User: A loop tyrosine sits amid the site where this antibody Fv meets its target, an OmpR/PhoB-type domain-containing protein. What surrounds it?

Target: MDCKYLYIDDIKINFVRRTIEIANKPVDVTPREFDVVEFLLDNMNKIVPRQAIQEAVWGRELGVSSRTLDTHISRIRSKLQLDHDKNLRIIPIYAVGYRLVLFGAAMTHVERHEAAPILRAAPQPAMAADYA

Starting Fv: VH: EVQLVQSGAEVKKPGSSVKVSCKASGGTSNNYSISWVRQAPGQGLEWMGVINPTFGAANYAQKFQGRVTITADESTSTAYMELSSLRSEDTAVYYCARIDYSERGENYTYWGQGTLVTVSS VL: NFMLTQPHSVSESPGKTVTISCTRSSGSIGSDPVQWYQQRPGSAPTTVIYENKKRPSGVPDRFSGSIDSSSNSASLTISGLKTEDEADYYCQSYDPSLDVLVFGGGTKLTVL

Backbone model:
């Protein structure tokens, strides 16, 4: 997906910078939390098994006693205020996993923005490899 | 609207097994979970386990692990709960509860009428 | 591994408002959605609130649900009480650490 931005209600997701804002104020999401959000968004309205989320985000299935995914889901719900009258919801699917759902007319405010070309006079000087 | 009809009341001896059925009709959702919940006389609701037939996934309360098996037959829209090694304290009304996962994001629960299982010694 | 604690009973007069609490023992009440079920005597439970505050079709708008992070509890509020509201009420949430559903102990509502 070439989308750089996604707007849902007052939530703005920047896929290039990997940042999230609510009402134009930044939300402190970790890289792993962003990975979970991104994966659920790529699978919006689909029921996603826990194992699929774990494989996509952690590169493997986690142990039977692991609470890592579920802790991330809880943090995401809190940080994105999904329990506060938003149309975006993360729904538990018992014995299976999770489903990200966009409820109601919130779809009318969803915008996709193509990536802007990077327009800089030699932002990478002639040799990029040696500047790190 | 989903309607859940459970099998009739049963009287069982200690040490035997019981299998309760729960048949759904009128549902439009393609994905759902079926929970089984029991209620001993004068007591509250006690969750036993859940199945999602589409994913073939089930999970059970620790108390019932090893004694309960929950299955589903999607061709007949029927879920089953089998409880083995019955004891007198297993006397209860057994409910099926269907959680539909609608496209609108409404995780709505429908309840069956209940099945009384009496374990008489 | 959390519990949901409800008062054993509550009572209130017809036309008045009652609130039934559901307190979560560990972890945040806001972490996992809360459902509320009504069970009239001799009947199966029915859903009156799901996902903290949503009302199913056919449930009167005098039934409302809320959560409160400061008390770590969910609440079912019934305004304009009617005698037909006399029932047992159960809250239910989800414990993802064991992938299990958790029920409160139930509250008997008496309308007098």
């Amino acid at each position: 997906m070439d989308c750089k931005y996604l707007y849902i209600d007052d939530i703005k997701i920047n896929f290039v910078r990997r940042t999230i804002e609510i009402a134009n104020k930044p939300v402190d999401v970790t890289p792993r939390e962003f990975d979970v959000v991104e994966f659920l968004l790529d699978n919006m309205n689909k029921i996603v098994p826990r194992q699929a989320i774990q494989e996509a985000v952690w590169g493997r299935e986690l142990g039977v006693s692991s609470r890592t995914l579920d802790t991330h889901i809880s943090r995401i719900r809190s940080k994105l205020q999904l329990d506060h009258d938003k149309n975006l919801r993360i729904i538990p699917i018992y014995a299976v996993g999770y489903r990200l759902v966009l409820f109601g007319a919130a779809m009318t405010h969803v915008e996709r923005h193509e990536a802007a070309p990077i327009l800089r006079a030699a932002p990478q000087p002639a040799m990029a490899a040696d500047y790190a | 609207e989903v309607q859940l009809v459970q099998s009739g009341a049963e009287v069982k001896k200690p040490g035997s097994s019981v299998k309760v059925s729960c048949k759904a009709s009128g549902g439009t959702s393609n994905n759902y979970s079926i929970s089984w919940v029991r209620q001993a006389p004068g007591q509250g609701l006690e969750w036993m386990g859940v199945i999602n037939p589409t994913f073939g996934a089930a999970n059970y309360a620790q108390k019932f692990q090893g004694r309960v098996t929950i299955t589903a037959d999607e061709s007949t829209s029927t879920a089953y709960m089998e409880l083995s090694s019955l004891r007198s304290e297993d006397t209860a009304v057994y409910y099926c509860a269907r959680i539909d996962y609608s496209e609108r994001g409404e995780n709505y629960t429908y309840w069956g009428q209940g099945t009384l299982v009496t374990v008489s010694s | 591994n959390f519990m949901l604690t409800q008062p054993h009973s509550v009572s209130e007069s017809p036309g008045k408002t009652v609130t039934i609490s559901c307190t979560r023992s560990s972890g945040s009440i806001g972490s996992d959605p809360v459902q509320w079920y009504q069970q009239r005597p001799g009947s199966a439970p029915t859903t009156v609130i799901y996902e903290n505050k949503k009302r199913p079709s056919g449930v009167p708008d005098r039934f409302s649900g809320s959560i409160d992070s400061s008390s770590n509890s969910a609440s079912l509020t019934i305004s304009g009480l009617k005698t037909e509201d006399e029932a047992d009420y159960y809250c239910q949430s989800y414990d993802p650490s064991l992938d299990v559903l958790v029920f409160g102990g139930g509250t008997k509502l008496t309308v007098l």

Model: That is target Y94, contacted by both antibody chains. H: and L: mark heavy- and light-chain residues, target residues have no prefix, and numbering is sequential along each chain. All complexes here are modelled, and all outcomes predicted rather than measured.

User: H:I99 rests against Y94, and H:G105 grazes I91 and V101. Would swapping the start for the H:I99W, H:G105W variant improve binding?

Model: No, a setback is predicted. H:W99 still meets Y94, while H:W105 finds no stable partner. L:P96 gains Y98, but H:R104 loses F103. The added bulk may shift CDR-H3.

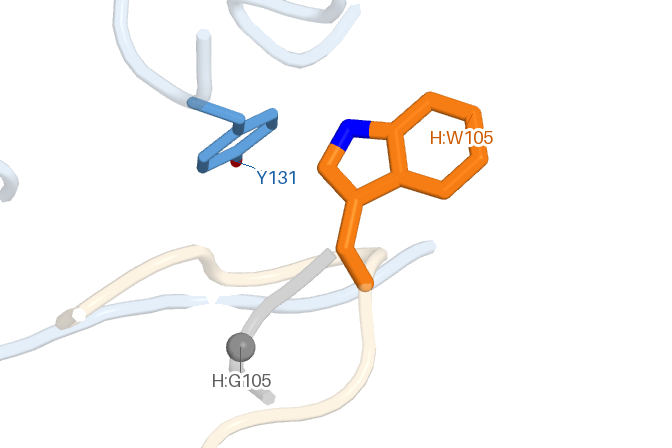
H:G105W near target Y131, with the old residue gray, the new orange and the target blue. Throughout, dashed lines are the polar contacts of just the one model drawn; the discussion ignores those that don't recur across predictions.

User: H:Y101 lies against I93 and hydrogen-bonds to Y94's backbone, while H:S102's backbone bonds to R99. Should H:Y101R with H:S102D bind worse than the running best?

Model: Yes, far worse in the prediction, with no reliable pose. Losing the ring against hydrophobic I93 is a plausible cause, though either mutation could contribute.

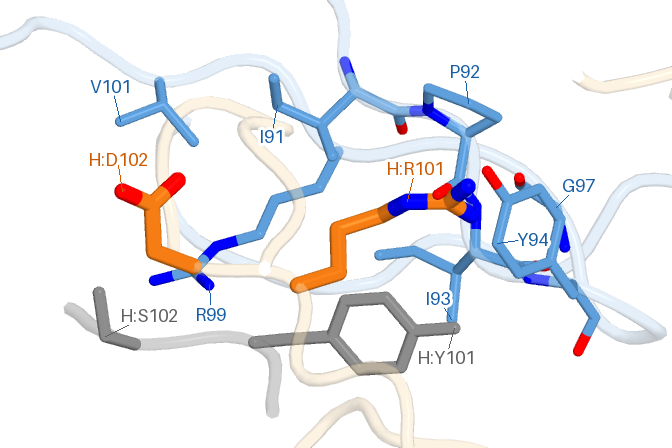
H:Y101R and H:S102D overlaid on the earlier pose, near target I93, Y94 and R99.

User: H:F55 covers I47, P49 and V96, and L:L101 touches Y94. Is binding diminished by H:F55D with L:L101W?

Model: Yes, predicted binding is greatly diminished, and the placement is uncertain. Aspartate probably suits that hydrophobic patch poorly, and tryptophan may crowd Y94.

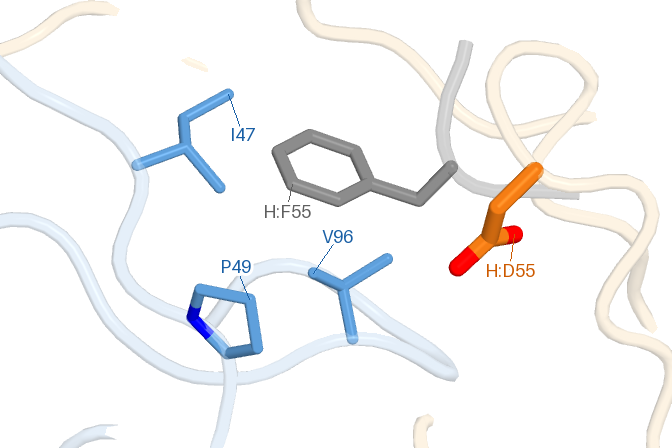
H:F55D overlaid on the earlier pose, near target I47, P49 and V96.

User: H:E103 brushes R99 and V101, and H:N107 hydrogen-bonds to P92's backbone. Is the H:E103Y, H:N107G variant a weaker or stronger partner?

Model: Much weaker, the prediction suggests, without a dependable pose. Glycine cannot supply asparagine's side-chain bond and may loosen the loop, but the tyrosine's share is unknown.

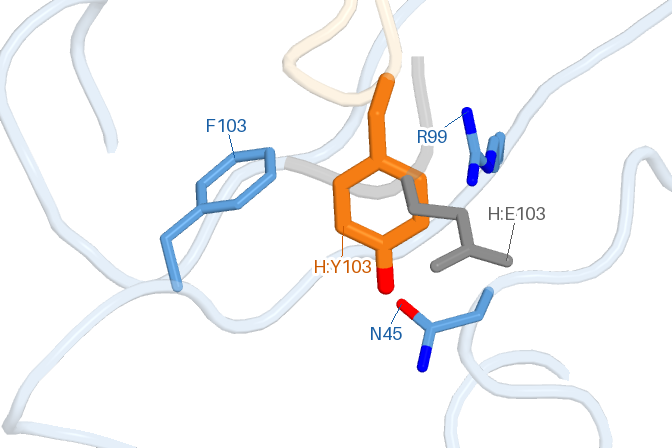
H:E103Y with target N45, R99 and F103.

User: H:V50 sits against Y94, while L:G30 has no lasting contact. Describe how the H:V50K, L:G30E variant binds compared with the running best.

Model: It is predicted to bind far more weakly, and no convincing complex emerges. Burying lysine's charge beside Y94 could be costly, although the glutamate may matter too.

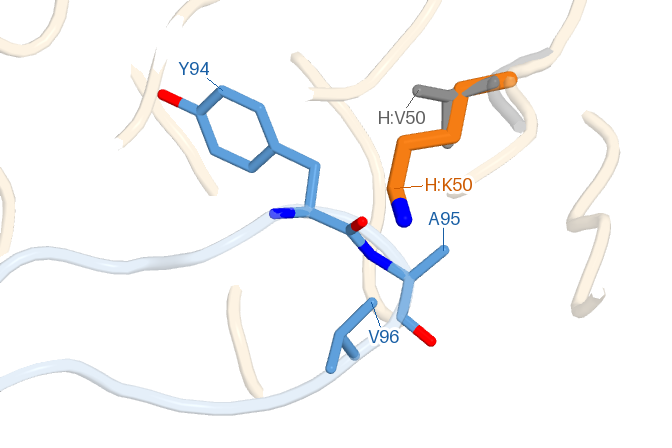
H:V50K overlaid on the earlier pose, near target Y94, A95 and V96.

User: The antibody's own L:Y94 contacts target P92 and Y94. What's the likely effect of L:Y94H?

Model: Likely no real change, so the start stays. Histidine keeps both contacts, and H:E103 gains a backbone hydrogen bond to R99. A smaller, polar ring seems adequate here.

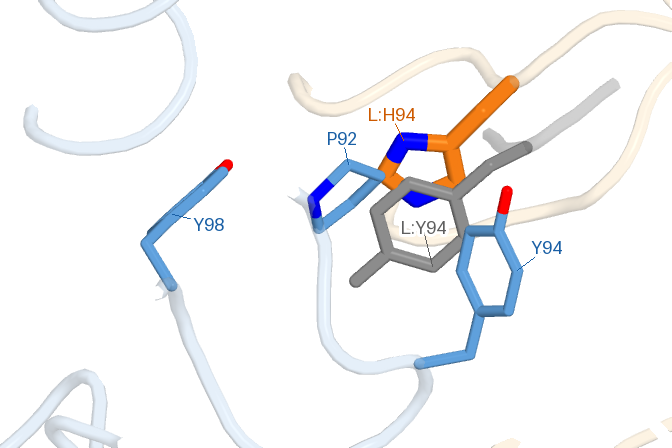
L:Y94H with target P92, Y94 and Y98.

User: L:D32 just reaches R77, and L:P96 leans on D70. Would adopting L:D32E with L:P96R improve binding?

Model: No, this is a predicted setback. L:E32 forms a salt bridge with R77, and L:R96 contacts D70, I73, S74 and Y98, hydrogen-bonding to S74. However, its positive charge lies near R77, and that repulsion, or losing proline's rigidity, may outweigh the additions.

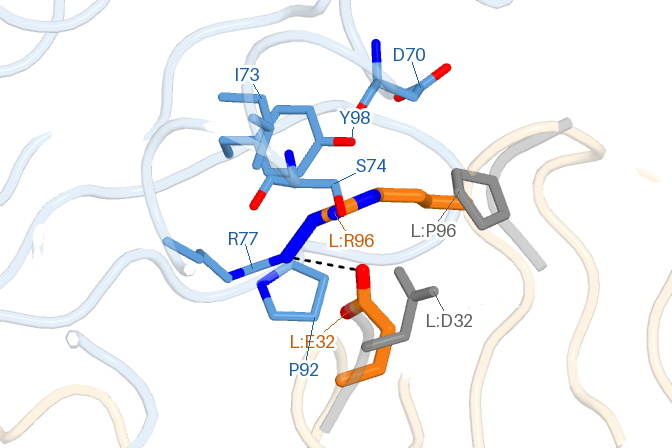
L:P96R and L:D32E with target D70, I73, S74, R77 and Y98.

User: H:F55 spans I47, P49 and V96. Should H:F55I bind worse than the running best?

Model: Yes, it is expected to bind worse. Isoleucine retains only V96, suggesting that this patch needs a ring's reach as well as hydrophobicity.

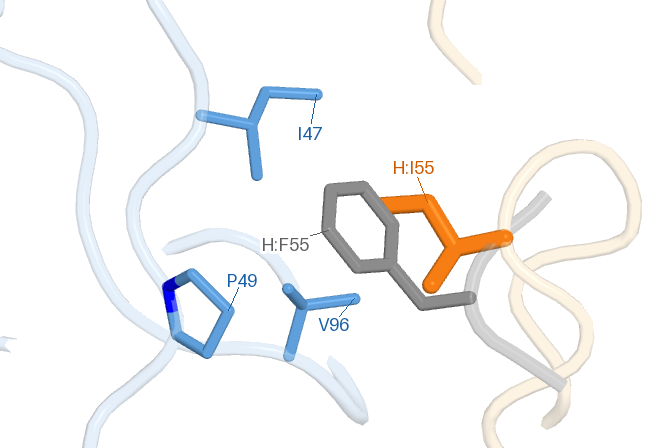
H:F55I with target I47, P49 and V96.

User: H:R104 lies along F103, and L:Y94 against P92 and Y94. Does H:R104S with L:Y94F diminish binding?

Model: Yes, sharply in the prediction, leaving no trustworthy pose. Serine shortens the side chain facing F103, and phenylalanine removes a hydroxyl. Histidine was tolerated at L:Y94, so either ring polarity or the arginine may matter.

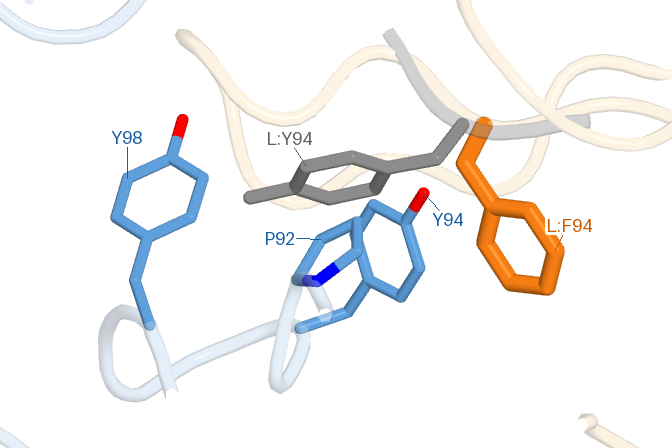
L:Y94F with target P92, Y94 and Y98.

User: L:Q35 only skims Y94. Is the L:Q35F variant a weaker or stronger partner?

Model: Apparently neither, as modelled, so it is not kept. Phenylalanine also only skims Y94. Elsewhere, H:S33 settles against Y94, L:Q92 hydrogen-bonds to it and L:S31 to S74, while H:R104 loses F103. These shifts may cancel.

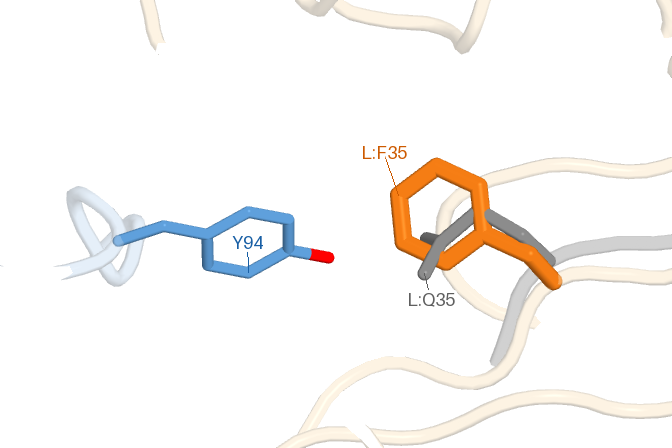
L:Q35F with target Y94.

User: L:D32 grazes R77, and L:L101 rests on Y94. How does L:D32R with L:L101D compare with the running best?

Model: Its computed binding is far weaker, with no settled pose. Arginine could repel R77, while aspartate replaces a hydrophobic neighbour of Y94 with a charge.

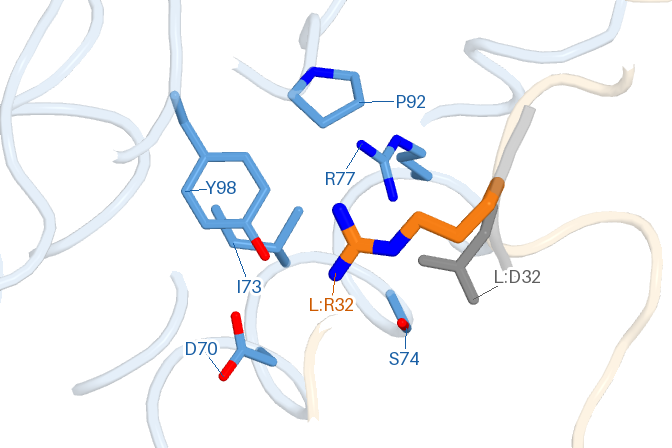
L:D32R overlaid on the earlier pose, near target S74, R77 and P92.

User: H:E106 has no consistent contact, whereas L:L101 meets Y94. What's the likely effect of H:E106N with L:L101K?

Model: Likely a large loss in binding, and the geometry is unresolved. Tryptophan, aspartate and lysine at L:L101 all accompany large losses, which suggests leucine suits Y94, though none of those mutations occurs alone.

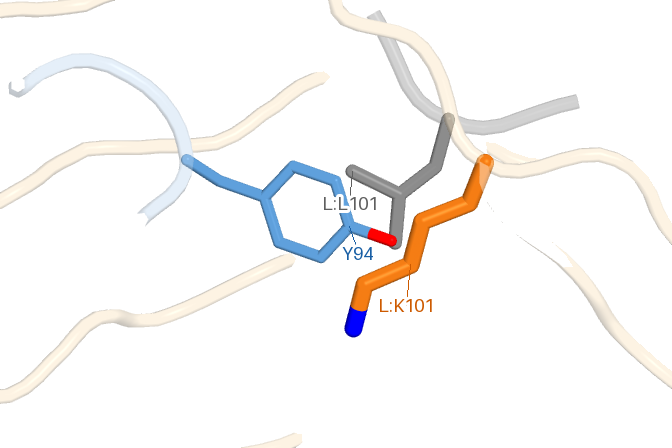
L:L101K with target Y94.

User: H:S33 hydrogen-bonds to Y94's backbone. Would switching to H:S33W improve binding?

Model: No, a major setback is predicted, with no credible placement. Tryptophan removes the small hydroxyl side chain and probably cannot fit so close to the target's backbone.

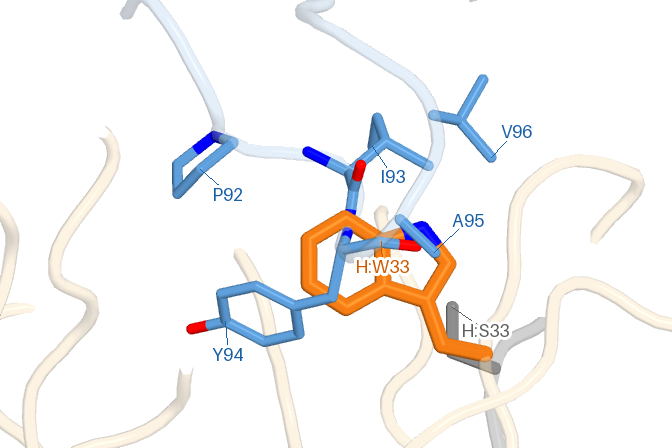
H:S33W overlaid on the earlier pose, near target I93, Y94 and A95.

User: L:S31 lightly touches S74 and R77, and L:D32 brushes R77. Should L:S31D with L:D32N bind worse?

Model: No, it is predicted to bind better and becomes the running best. L:D31 hydrogen-bonds to S74 and, through its backbone, to R77. L:N32 grazes R77 and P92, and L:S97 gains D70. Moving the carboxylate one position along may better match this polar helix, though the credit belongs to the pair.

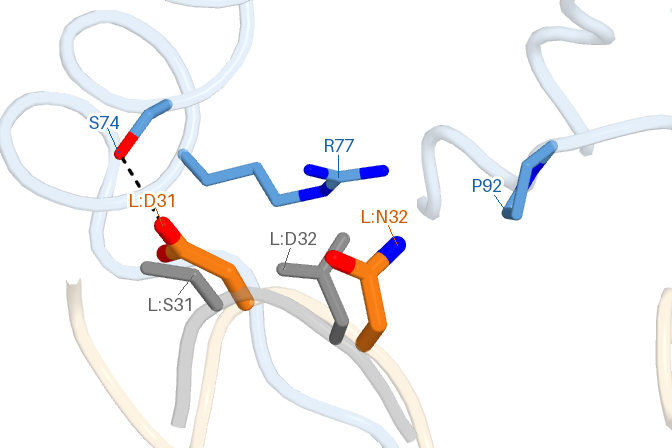
L:S31D and L:D32N with target S74, R77 and P92.

User: In this running best, H:I99 contacts Y94 and H:E103 contacts F103. Is binding diminished by H:I99V with H:E103L?

Model: Yes, predicted binding falls steeply, and no pose is reliable. Both larger and smaller replacements for H:I99 accompany losses, hinting at a close fit against Y94. Yet both variants lacking H:E103 also fare badly, so the cause stays open.

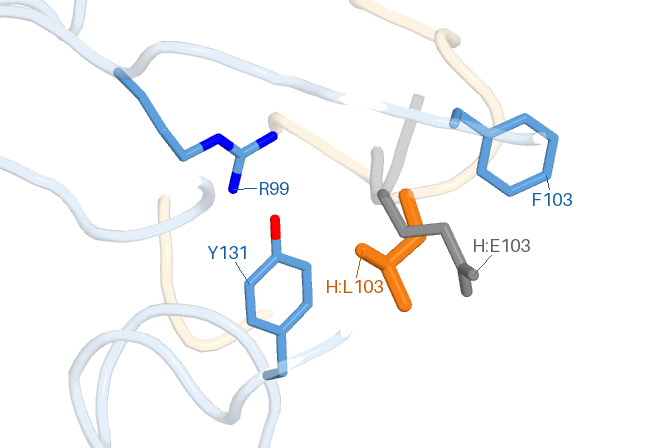
H:E103L overlaid on the earlier pose, near target R99, F103 and Y131.

User: L:P33 touches P92 in the start but has no persistent contact in the running best. Does L:P33G make a weaker or stronger partner?

Model: Stronger, it appears from the prediction, and the mutation is carried forward. The glycine's backbone hydrogen-bonds to H84. L:N32 now bonds to R77 and rests on P92, and L:Q92 bonds to Y94. Removing proline's constraint probably lets CDR-L1 settle against the target.

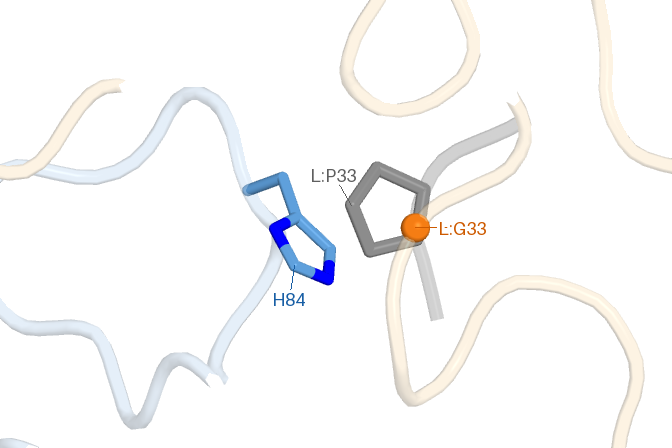
L:P33G with target H84.

User: H:F55 still covers I47, P49 and V96. Describe how the H:F55Y variant compares with the running best.

Model: It is predicted to bind about equally, so phenylalanine stays. Tyrosine covers the same patch, consistent with a preference for a ring. The L:D31 bond to S74, the L:P96 contact with D70 and the L:D99 bond to A95 disappear; the contacts do not explain why this costs so little.

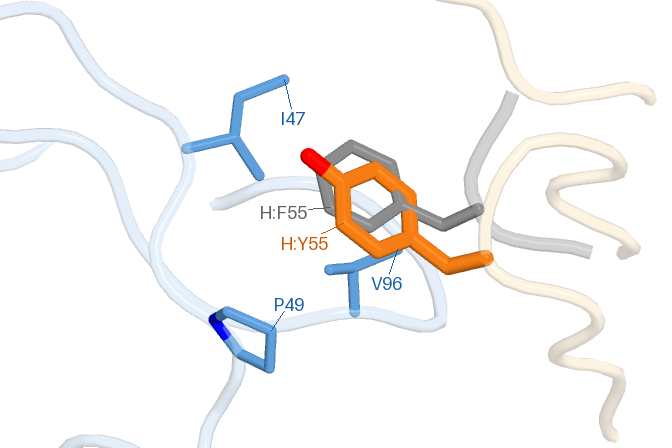
H:F55Y with target I47, P49 and V96.

User: Which design is best overall?

Model: The one carrying L:S31D, L:D32N and L:P33G. It has a confidently modelled interface and is predicted to bind far better than the start.

Final Fv: VH: EVQLVQSGAEVKKPGSSVKVSCKASGGTSNNYSISWVRQAPGQGLEWMGVINPTFGAANYAQKFQGRVTITADESTSTAYMELSSLRSEDTAVYYCARIDYSERGENYTYWGQGTLVTVSS VL: NFMLTQPHSVSESPGKTVTISCTRSSGSIGDNGVQWYQQRPGSAPTTVIYENKKRPSGVPDRFSGSIDSSSNSASLTISGLKTEDEADYYCQSYDPSLDVLVFGGGTKLTVL

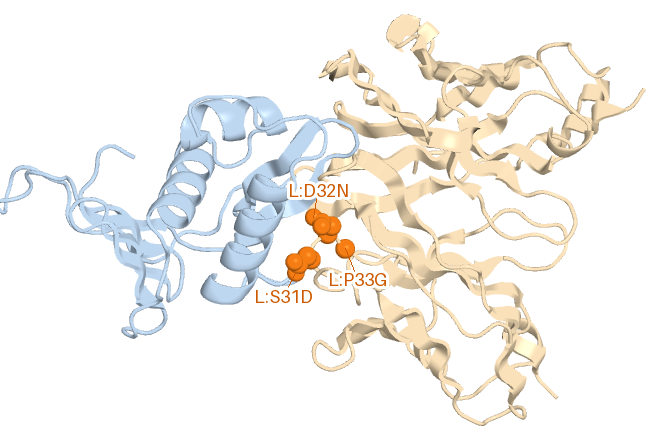
The whole final complex, with the target pale blue, the binder pale orange and side chains differing from the start as orange spheres.

User: What does this target want from a binder?

Model: The predictions favor a close fit around target Y94: medium-sized hydrophobic side chains at H:I99 and L:L101, a small hydrogen-bonding one at H:S33, and tyrosine or histidine at L:Y94. H:Y101 and H:N107 bond to the backbone of the same target stretch. The I47, P49 and V96 patch prefers an aromatic ring at H:F55.

Toward S74, R77 and H84, they favor a polar, adaptable CDR-L1, with L:D31 and L:N32 together and glycine following them.

They disfavor bulk at H:S33 and a shorter side chain at H:F55. Less certainly, since the evidence comes from paired mutations, they argue against charges beside Y94, arginine near R77, and reshaping CDR-H3. Extra contacts alone do not ensure better predicted binding.